Q: What surface of the target does the binder cover?

A: A patch of strands and loops, rich in lysine and arginine, on an SH3b domain-containing protein from Streptomyces. The structures and the direction of each binding change are computed, with no measurement to confirm them.

Q: The binder is an antibody Fv, numbered sequentially along each chain, and these are the sequences.

Target: MQLRAPARMAATAVLALSVTAGLAVTTAPTARAAQMPCKPRVYYKINTSGVNFRTGPSTSYASKGLLYKGDWGKKIATKGSWIKLRLGQKSRTGLAKNTTGWVAKKYAYDCVPLQLD

Starting design: VH: DVQLQESGPSLVKPSQTLSLTCSVTGDSIKNNEWSWIRKFPGNRLEYMGYVDPSGDTDYNPSLKSRISITRDTSKNQYYLDLNSVTTEDTATYYCANFLNFYWGQGTLVTVSA VL: DIVLTQSPATLSVTPGNSVSLSCRASQSVDYDLHWYQQKSHESPRLLIKYVDTRASGIPSRFRGRGRGTRFRLSINSVETEDFGMYFCQQSNELPFTFGGGTKLEIK

The predicted pose of the binder on its target:
Amino acid sequence: MQLRAPARMAATAVLALSVTAGLAVTTAPTARAAQMPCKPRVYYKINTSGVNFRTGPSTSYASKGLLYKGDWGKKIATKGSWIKLRLGQKSRTGLAKNTTGWVAKKYAYDCVPLQLD
Amino acid sequence: DVQLQESGPSLVKPSQTLSLTCSVTGDSIKNNEWSWIRKFPGNRLEYMGYVDPSGDTDYNPSLKSRISITRDTSKNQYYLDLNSVTTEDTATYYCANFLNFYWGQGTLVTVSA
Amino acid sequence: DIVLTQSPATLSVTPGNSVSLSCRASQSVDYDLHWYQQKSHESPRLLIKYVDTRASGIPSRFRGRGRGTRFRLSINSVETEDFGMYFCQQSNELPFTFGGGTKLEIK
Repeated sequence: MQLRAPARMAATAVLALSVTAGLAVTTAPTARAAQMPCKPRVYYKINTSGVNFRTGPSTSYASKGLLYKGDWGKKIATKGSWIKLRLGQKSRTGLAKNTTGWVAKKYAYDCVPLQLD
Repeated sequence: DVQLQESGPSLVKPSQTLSLTCSVTGDSIKNNEWSWIRKFPGNRLEYMGYVDPSGDTDYNPSLKSRISITRDTSKNQYYLDLNSVTTEDTATYYCANFLNFYWGQGTLVTVSA
Repeated sequence: DIVLTQSPATLSVTPGNSVSLSCRASQSVDYDLHWYQQKSHESPRLLIKYVDTRASGIPSRFRGRGRGTRFRLSINSVETEDFGMYFCQQSNELPFTFGGGTKLEIK
């Protein structure tokens, strides 16, 4: 029964906070790592696992599924502390490429990994 | 190799529903975002809305109460319904995709009594 | 809505000369700015995506630059096939919006 994957995944708020803070800090040491090319700078990467991909820009909206660290998409809207993304590839939980949804801004960073080059 | 083709009536009376079909060949519509765009007389282009792979839609707020975009993945088609049209809805209507920048050939719809 | 203002509305040029078209956004659209050409009786044709990336098959005489709120499309040595309408379009914020266009015509 150890820490069922769904329960561990469902506790994503705690994991998300830890991962988000750690990831933001860890990119500072090198100029190249901290300044990875982001061109076009239209893509956002999820830096925390277990982030709800929602039908609207608040926690009151239904989740379409979870995004995990490394999922990414193109921003197509902003409302307050939320952004709407169009997924750039199939998400790690199976949401199709090009599915749209809202995430809280604090879980999304405005650079895309180098493997996209 | 991907082609989009609009079809539907070219003349619609005021207060009726304008209904158009976009037929897509060369790829499945299942895993993409599909849009409608219109061009008014005088060269003004307007984004109308999209439908995404989950079936969720986004509509231009200027049309929200009148517009419906739907799809039928078994026919590889998606659709526009625009309710309660007026002469101001006379335009060339395009099916389109903003991810791959596909455009259909466009179809002129005239709204006239 | 983000308003895209194109200038000039009409640009008259002798073939062989170069021109520059302007697109200004009412708020930042970052790099989410695209350029289309539309000739009479045709669908819009993508020229440049994301400010400066030419679409497949677009001649190198077409170049884009800018960021944020100010963008330009340059056409070096205009050819007779280049005459027509030019539109900018933003995909930074829904609803996506288009500029009012610049007509490029023979002088």

What does heavy D52L do?

A: Heavy Asp52, in CDR-H2, forms a salt bridge with target Lys64 and hydrogen bonds to target Thr100, including its backbone. The design scores far below the parent, the best design so far. No reliable pose emerges, probably because leucine offers neither charge nor side-chain hydrogen bonds.

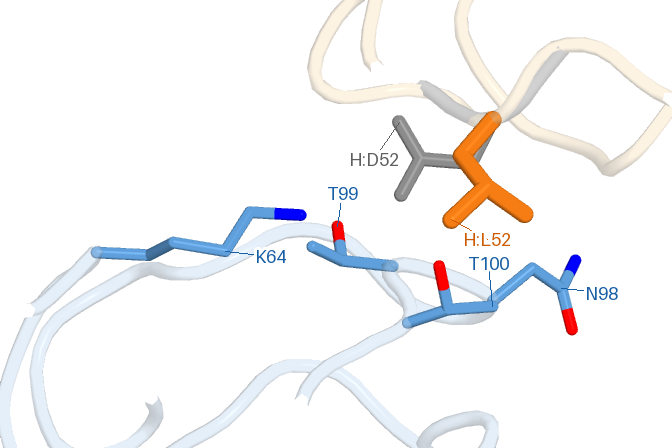
Heavy D52L is overlaid on the parent's pose near target Lys64 and Thr100, with the old side chain gray, the new orange and target residues blue. In every panel, a dashed line is a polar contact in that particular model; the description keeps to bonds found in a majority of the models.

Q: And light E93Y?

A: Light Glu93, in CDR-L3, pairs with target Lys75, rests against Ala77 and Thr78, and hydrogen bonds to Thr78. Predicted affinity falls sharply, and the binder's placement becomes uncertain. A bulky, neutral ring seems a poor substitute for the carboxylate.

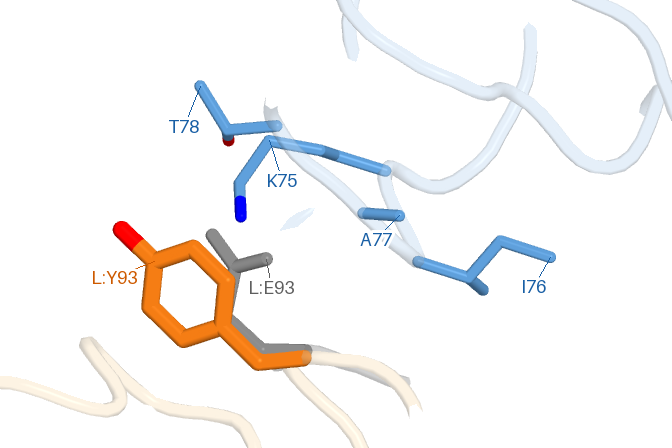
Light E93Y is overlaid on the parent's pose beside target Lys75 through Thr78.

Q: What about heavy D52P?

A: This replaces the aspartate linking target Lys64 and Thr100, and is predicted to impair binding severely. No dependable pose results. Proline lacks the polar group and may also distort the loop.

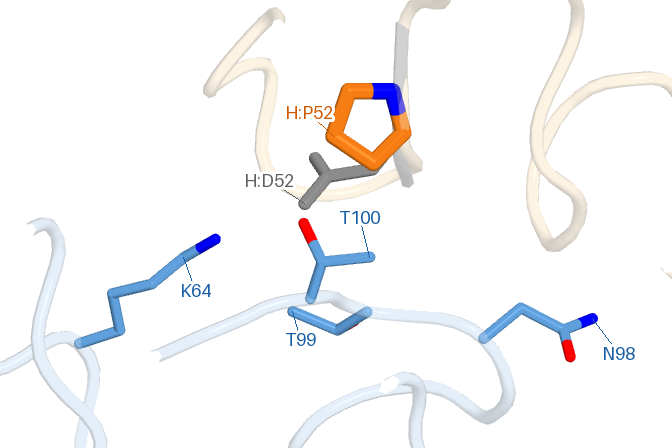
Heavy D52P is superimposed on the parent's pose near target Lys64 and Thr100.

Q: How does heavy N31E fare with light D52E?

A: Heavy Asn31, in CDR-H1, makes a backbone hydrogen bond to target Asn98, while light Asp52, in CDR-L2, has no lasting contact. The pair is computed to be unfavorable. Both glutamates behave like their predecessors, but light Phe96 loses contact with target Ile76. Neither mutation clearly explains that.

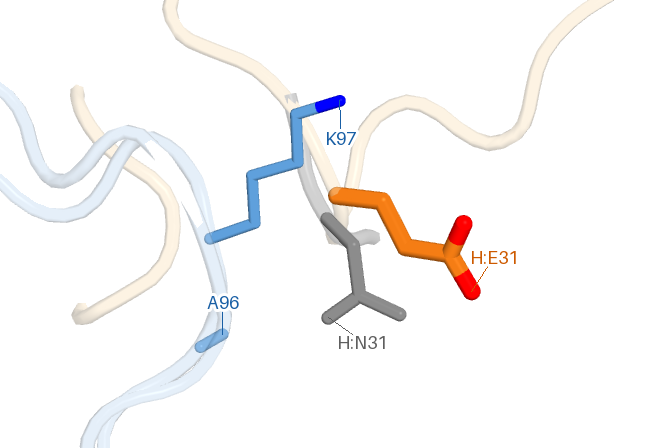
Heavy N31E appears with target Ala96 and Lys97.

Q: And heavy E33Q with heavy D52E?

A: Heavy Glu33, in CDR-H1, lies against target Arg86 in a salt bridge, and heavy Asp52 holds Lys64 and Thr100. The design scores far below the parent and has no trustworthy pose. Lost charge at 33, extra length at 52, or both could be responsible.

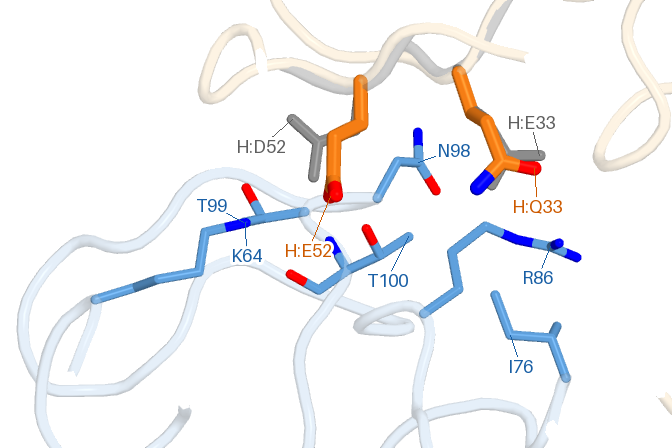
Heavy E33Q and D52E are overlaid on the parent's pose near target Lys64, Arg86 and Thr100.

Q: What happens with heavy D52Y and light L94E?

A: Besides the same aspartate, this replaces light Leu94 in CDR-L3, which nestles against target Ile76 and Ala77 and shares a backbone hydrogen bond with Ile76. The pair is expected to hurt badly, and no pose is convincing. One mutation removes a salt bridge and the other puts charge on a nonpolar patch, so either could contribute.

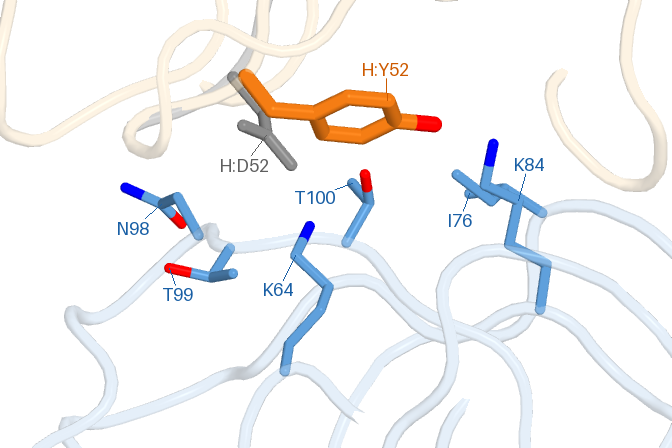
Heavy D52Y is superimposed on the parent's pose near target Lys64, Lys84 and Thr100.

Q: What does light Y31D do?

A: Light Tyr31, in CDR-L1, leans on target Arg41. Predicted affinity is essentially unchanged, so the parent stays. The aspartate only grazes Arg41, and the pose shifts: heavy Asn32 gains a hydrogen bond to target Arg86, while heavy Tyr50 leaves Thr100. The ring appears dispensable.

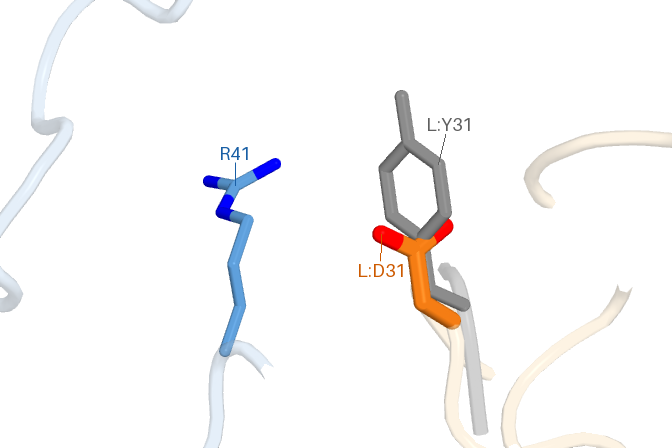
Light Y31D is shown by target Arg41, with the parent overlaid on the new pose.

Q: And heavy D52I?

A: The aspartate's links to target Lys64 and Thr100 are at stake, and predicted affinity falls steeply. The pose is unresolved. Like leucine, isoleucine presumably cannot satisfy these polar partners.

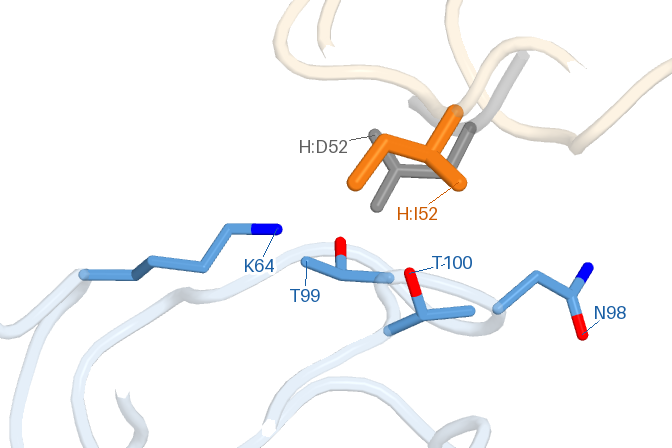
Heavy D52I is overlaid on the parent's pose near target Lys64 and Thr100.

Q: What about light S91A?

A: Light Ser91, in CDR-L3, makes a backbone hydrogen bond to target Lys74. The mutation is predicted to improve binding, and this design becomes the parent. Alanine keeps that bond, which needs no hydroxyl, but the contacts leave the gain unexplained.

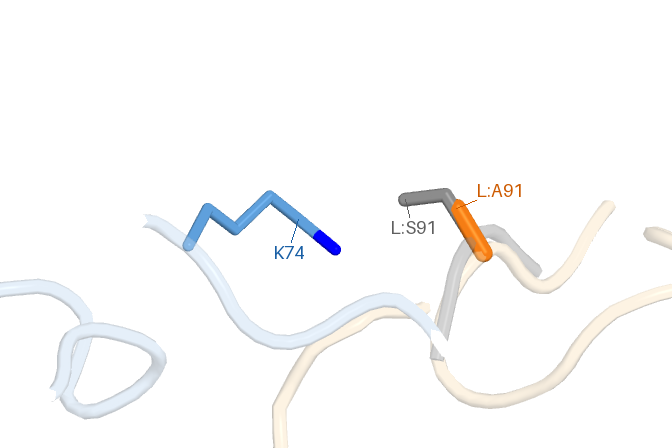
Light S91A appears beside target Lys74.

Q: How do light Y50R and light E93D fare together?

A: Light Tyr50, in CDR-L2, covers target Pro40, Val42 and Lys74, while light Glu93 engages Lys75, Ala77 and Thr78. The design scores about level with the parent and is not kept. The arginine finds no stable partner, and the aspartate retains only the hydrogen bond to Thr78's backbone. New salt bridges may compensate: heavy Asp58 with target Lys84, and light Asp30 with target Arg41.

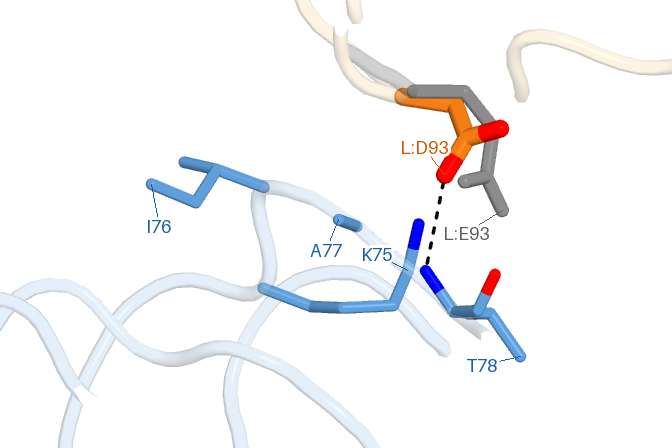
Light E93D is shown with target Lys75 through Thr78.

Q: And light E93P?

A: This removes the glutamate bound to target Lys75 and Thr78, and is computed to be highly unfavorable. Proline merely brushes Ile76 and Ala77. Despite some new contacts elsewhere, heavy Tyr50 loses target Ile76, and light Tyr50 loses Val42 and Lys74. With the tyrosine and aspartate designs, this suggests that position 93 needs a carboxylate.

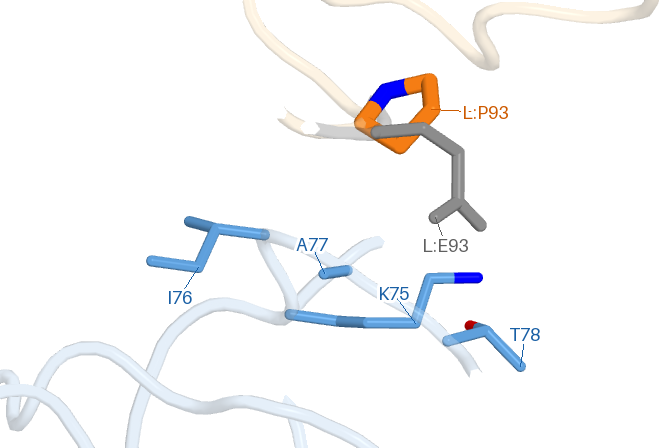
Light E93P appears next to target Lys75 through Thr78.

Q: What does heavy L99E do?

A: Heavy Leu99, in CDR-H3, rests against target Arg86. Predicted affinity rises, making this the new parent. Glutamate forms salt bridges with both Lys74 and Arg86, plausibly suiting this basic spot better than leucine. The pose also shifts, bringing heavy Glu33 against target Ile76 and taking heavy Tyr50 off Thr100.

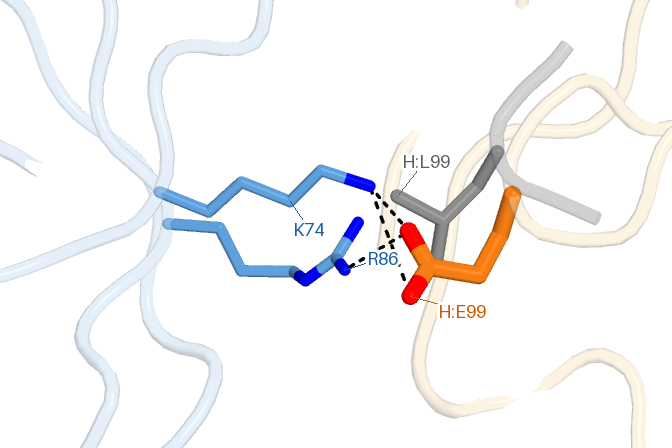
Heavy L99E is shown with target Lys74 and Arg86, with the previous parent overlaid on the new pose.

Q: What about heavy D52Y alone on this parent?

A: Here heavy Asp52 pairs with target Lys84, while touching and hydrogen bonding to Thr100. The design scores far below the parent. Tyrosine scarcely reaches Lys84, the pose moves, and heavy Asn31 loses target Asn98. A large, uncharged ring apparently cannot fill the aspartate's role.

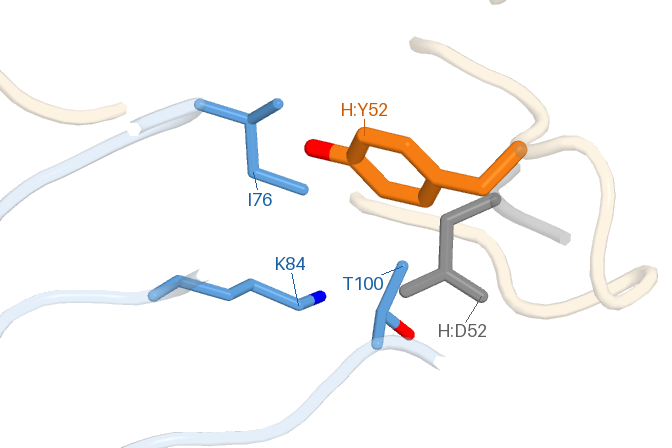
Heavy D52Y appears with target Ile76, Lys84 and Thr100.

Q: And heavy E99S with light Y31V?

A: Heavy Glu99 bridges target Lys74 and Arg86, and light Tyr31 lies against target Arg41 and hydrogen bonds to it. The pair is expected to help, and both mutations are carried forward. Serine sits against Arg86, while valine only skims Pro40, Arg41 and Val42. Losing salt bridges hardly explains a gain. Smaller side chains might let the binder seat better, but neither mutation can be credited alone.

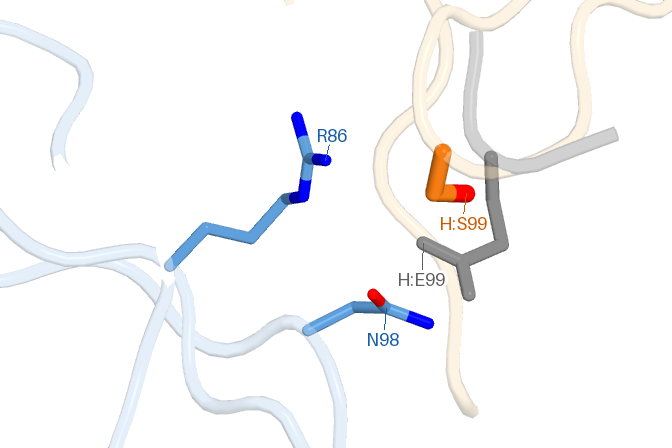
Heavy E99S is shown with target Arg86 and Asn98, with the previous parent overlaid on the new pose.

Q: What does heavy D52Q do?

A: In this parent, heavy Asp52 pairs with target Lys64, touches Thr99 and hydrogen bonds to Thr100. The mutation is predicted to impair binding greatly, leaving no credible pose. Glutamine can hydrogen bond but is longer and neutral, so polarity alone seems insufficient.

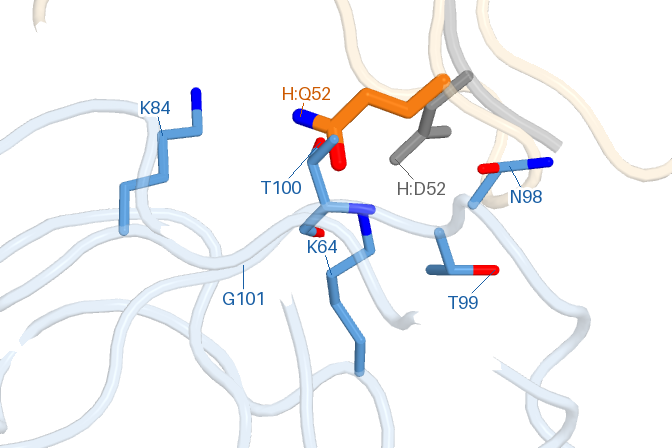
Heavy D52Q is overlaid on the parent's pose near target Lys64, Thr99 and Thr100.

Q: Which design is best overall?

A: The one carrying light S91A, light Y31V and heavy L99S, reached by way of glutamate. It scores far above the starting design, with a confidently predicted interface.

Final design: VH: DVQLQESGPSLVKPSQTLSLTCSVTGDSIKNNEWSWIRKFPGNRLEYMGYVDPSGDTDYNPSLKSRISITRDTSKNQYYLDLNSVTTEDTATYYCANFSNFYWGQGTLVTVSA VL: DIVLTQSPATLSVTPGNSVSLSCRASQSVDVDLHWYQQKSHESPRLLIKYVDTRASGIPSRFRGRGRGTRFRLSINSVETEDFGMYFCQQANELPFTFGGGTKLEIK

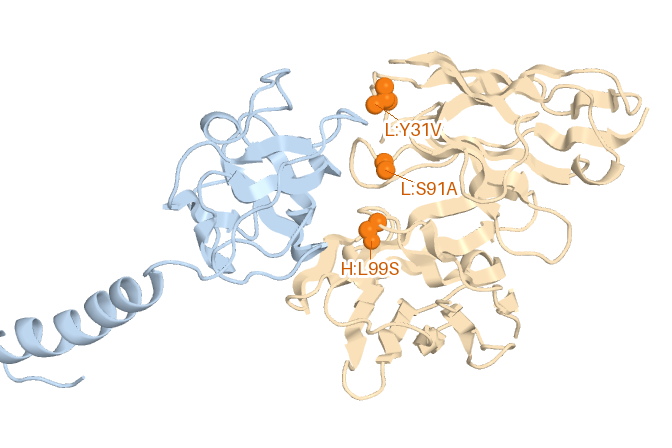
The final complex shows the target in pale blue, the binder in pale orange and side chains that differ from the start as orange spheres.

Q: What does this target want from a binder?

A: The predictions favor well-placed carboxylates, above all heavy Asp52 facing target Lys64 and Thr100, and light Glu93 facing Lys75 and Thr78. Heavy Asp56, heavy Asp58 and light Asp32 add salt bridges to Lys64, Lys84 and Lys74, respectively. Nonpolar contact centers on target Ile76, covered by heavy Tyr50, light Leu94 and light Phe96. Light 91 binds through its backbone and favors alanine over serine, while a small serine at heavy 99 and valine at light 31 are favored as a pair.

The predictions argue against replacing heavy Asp52, putting tyrosine or proline at light 93, or assuming that more negative charge always helps on this basic surface.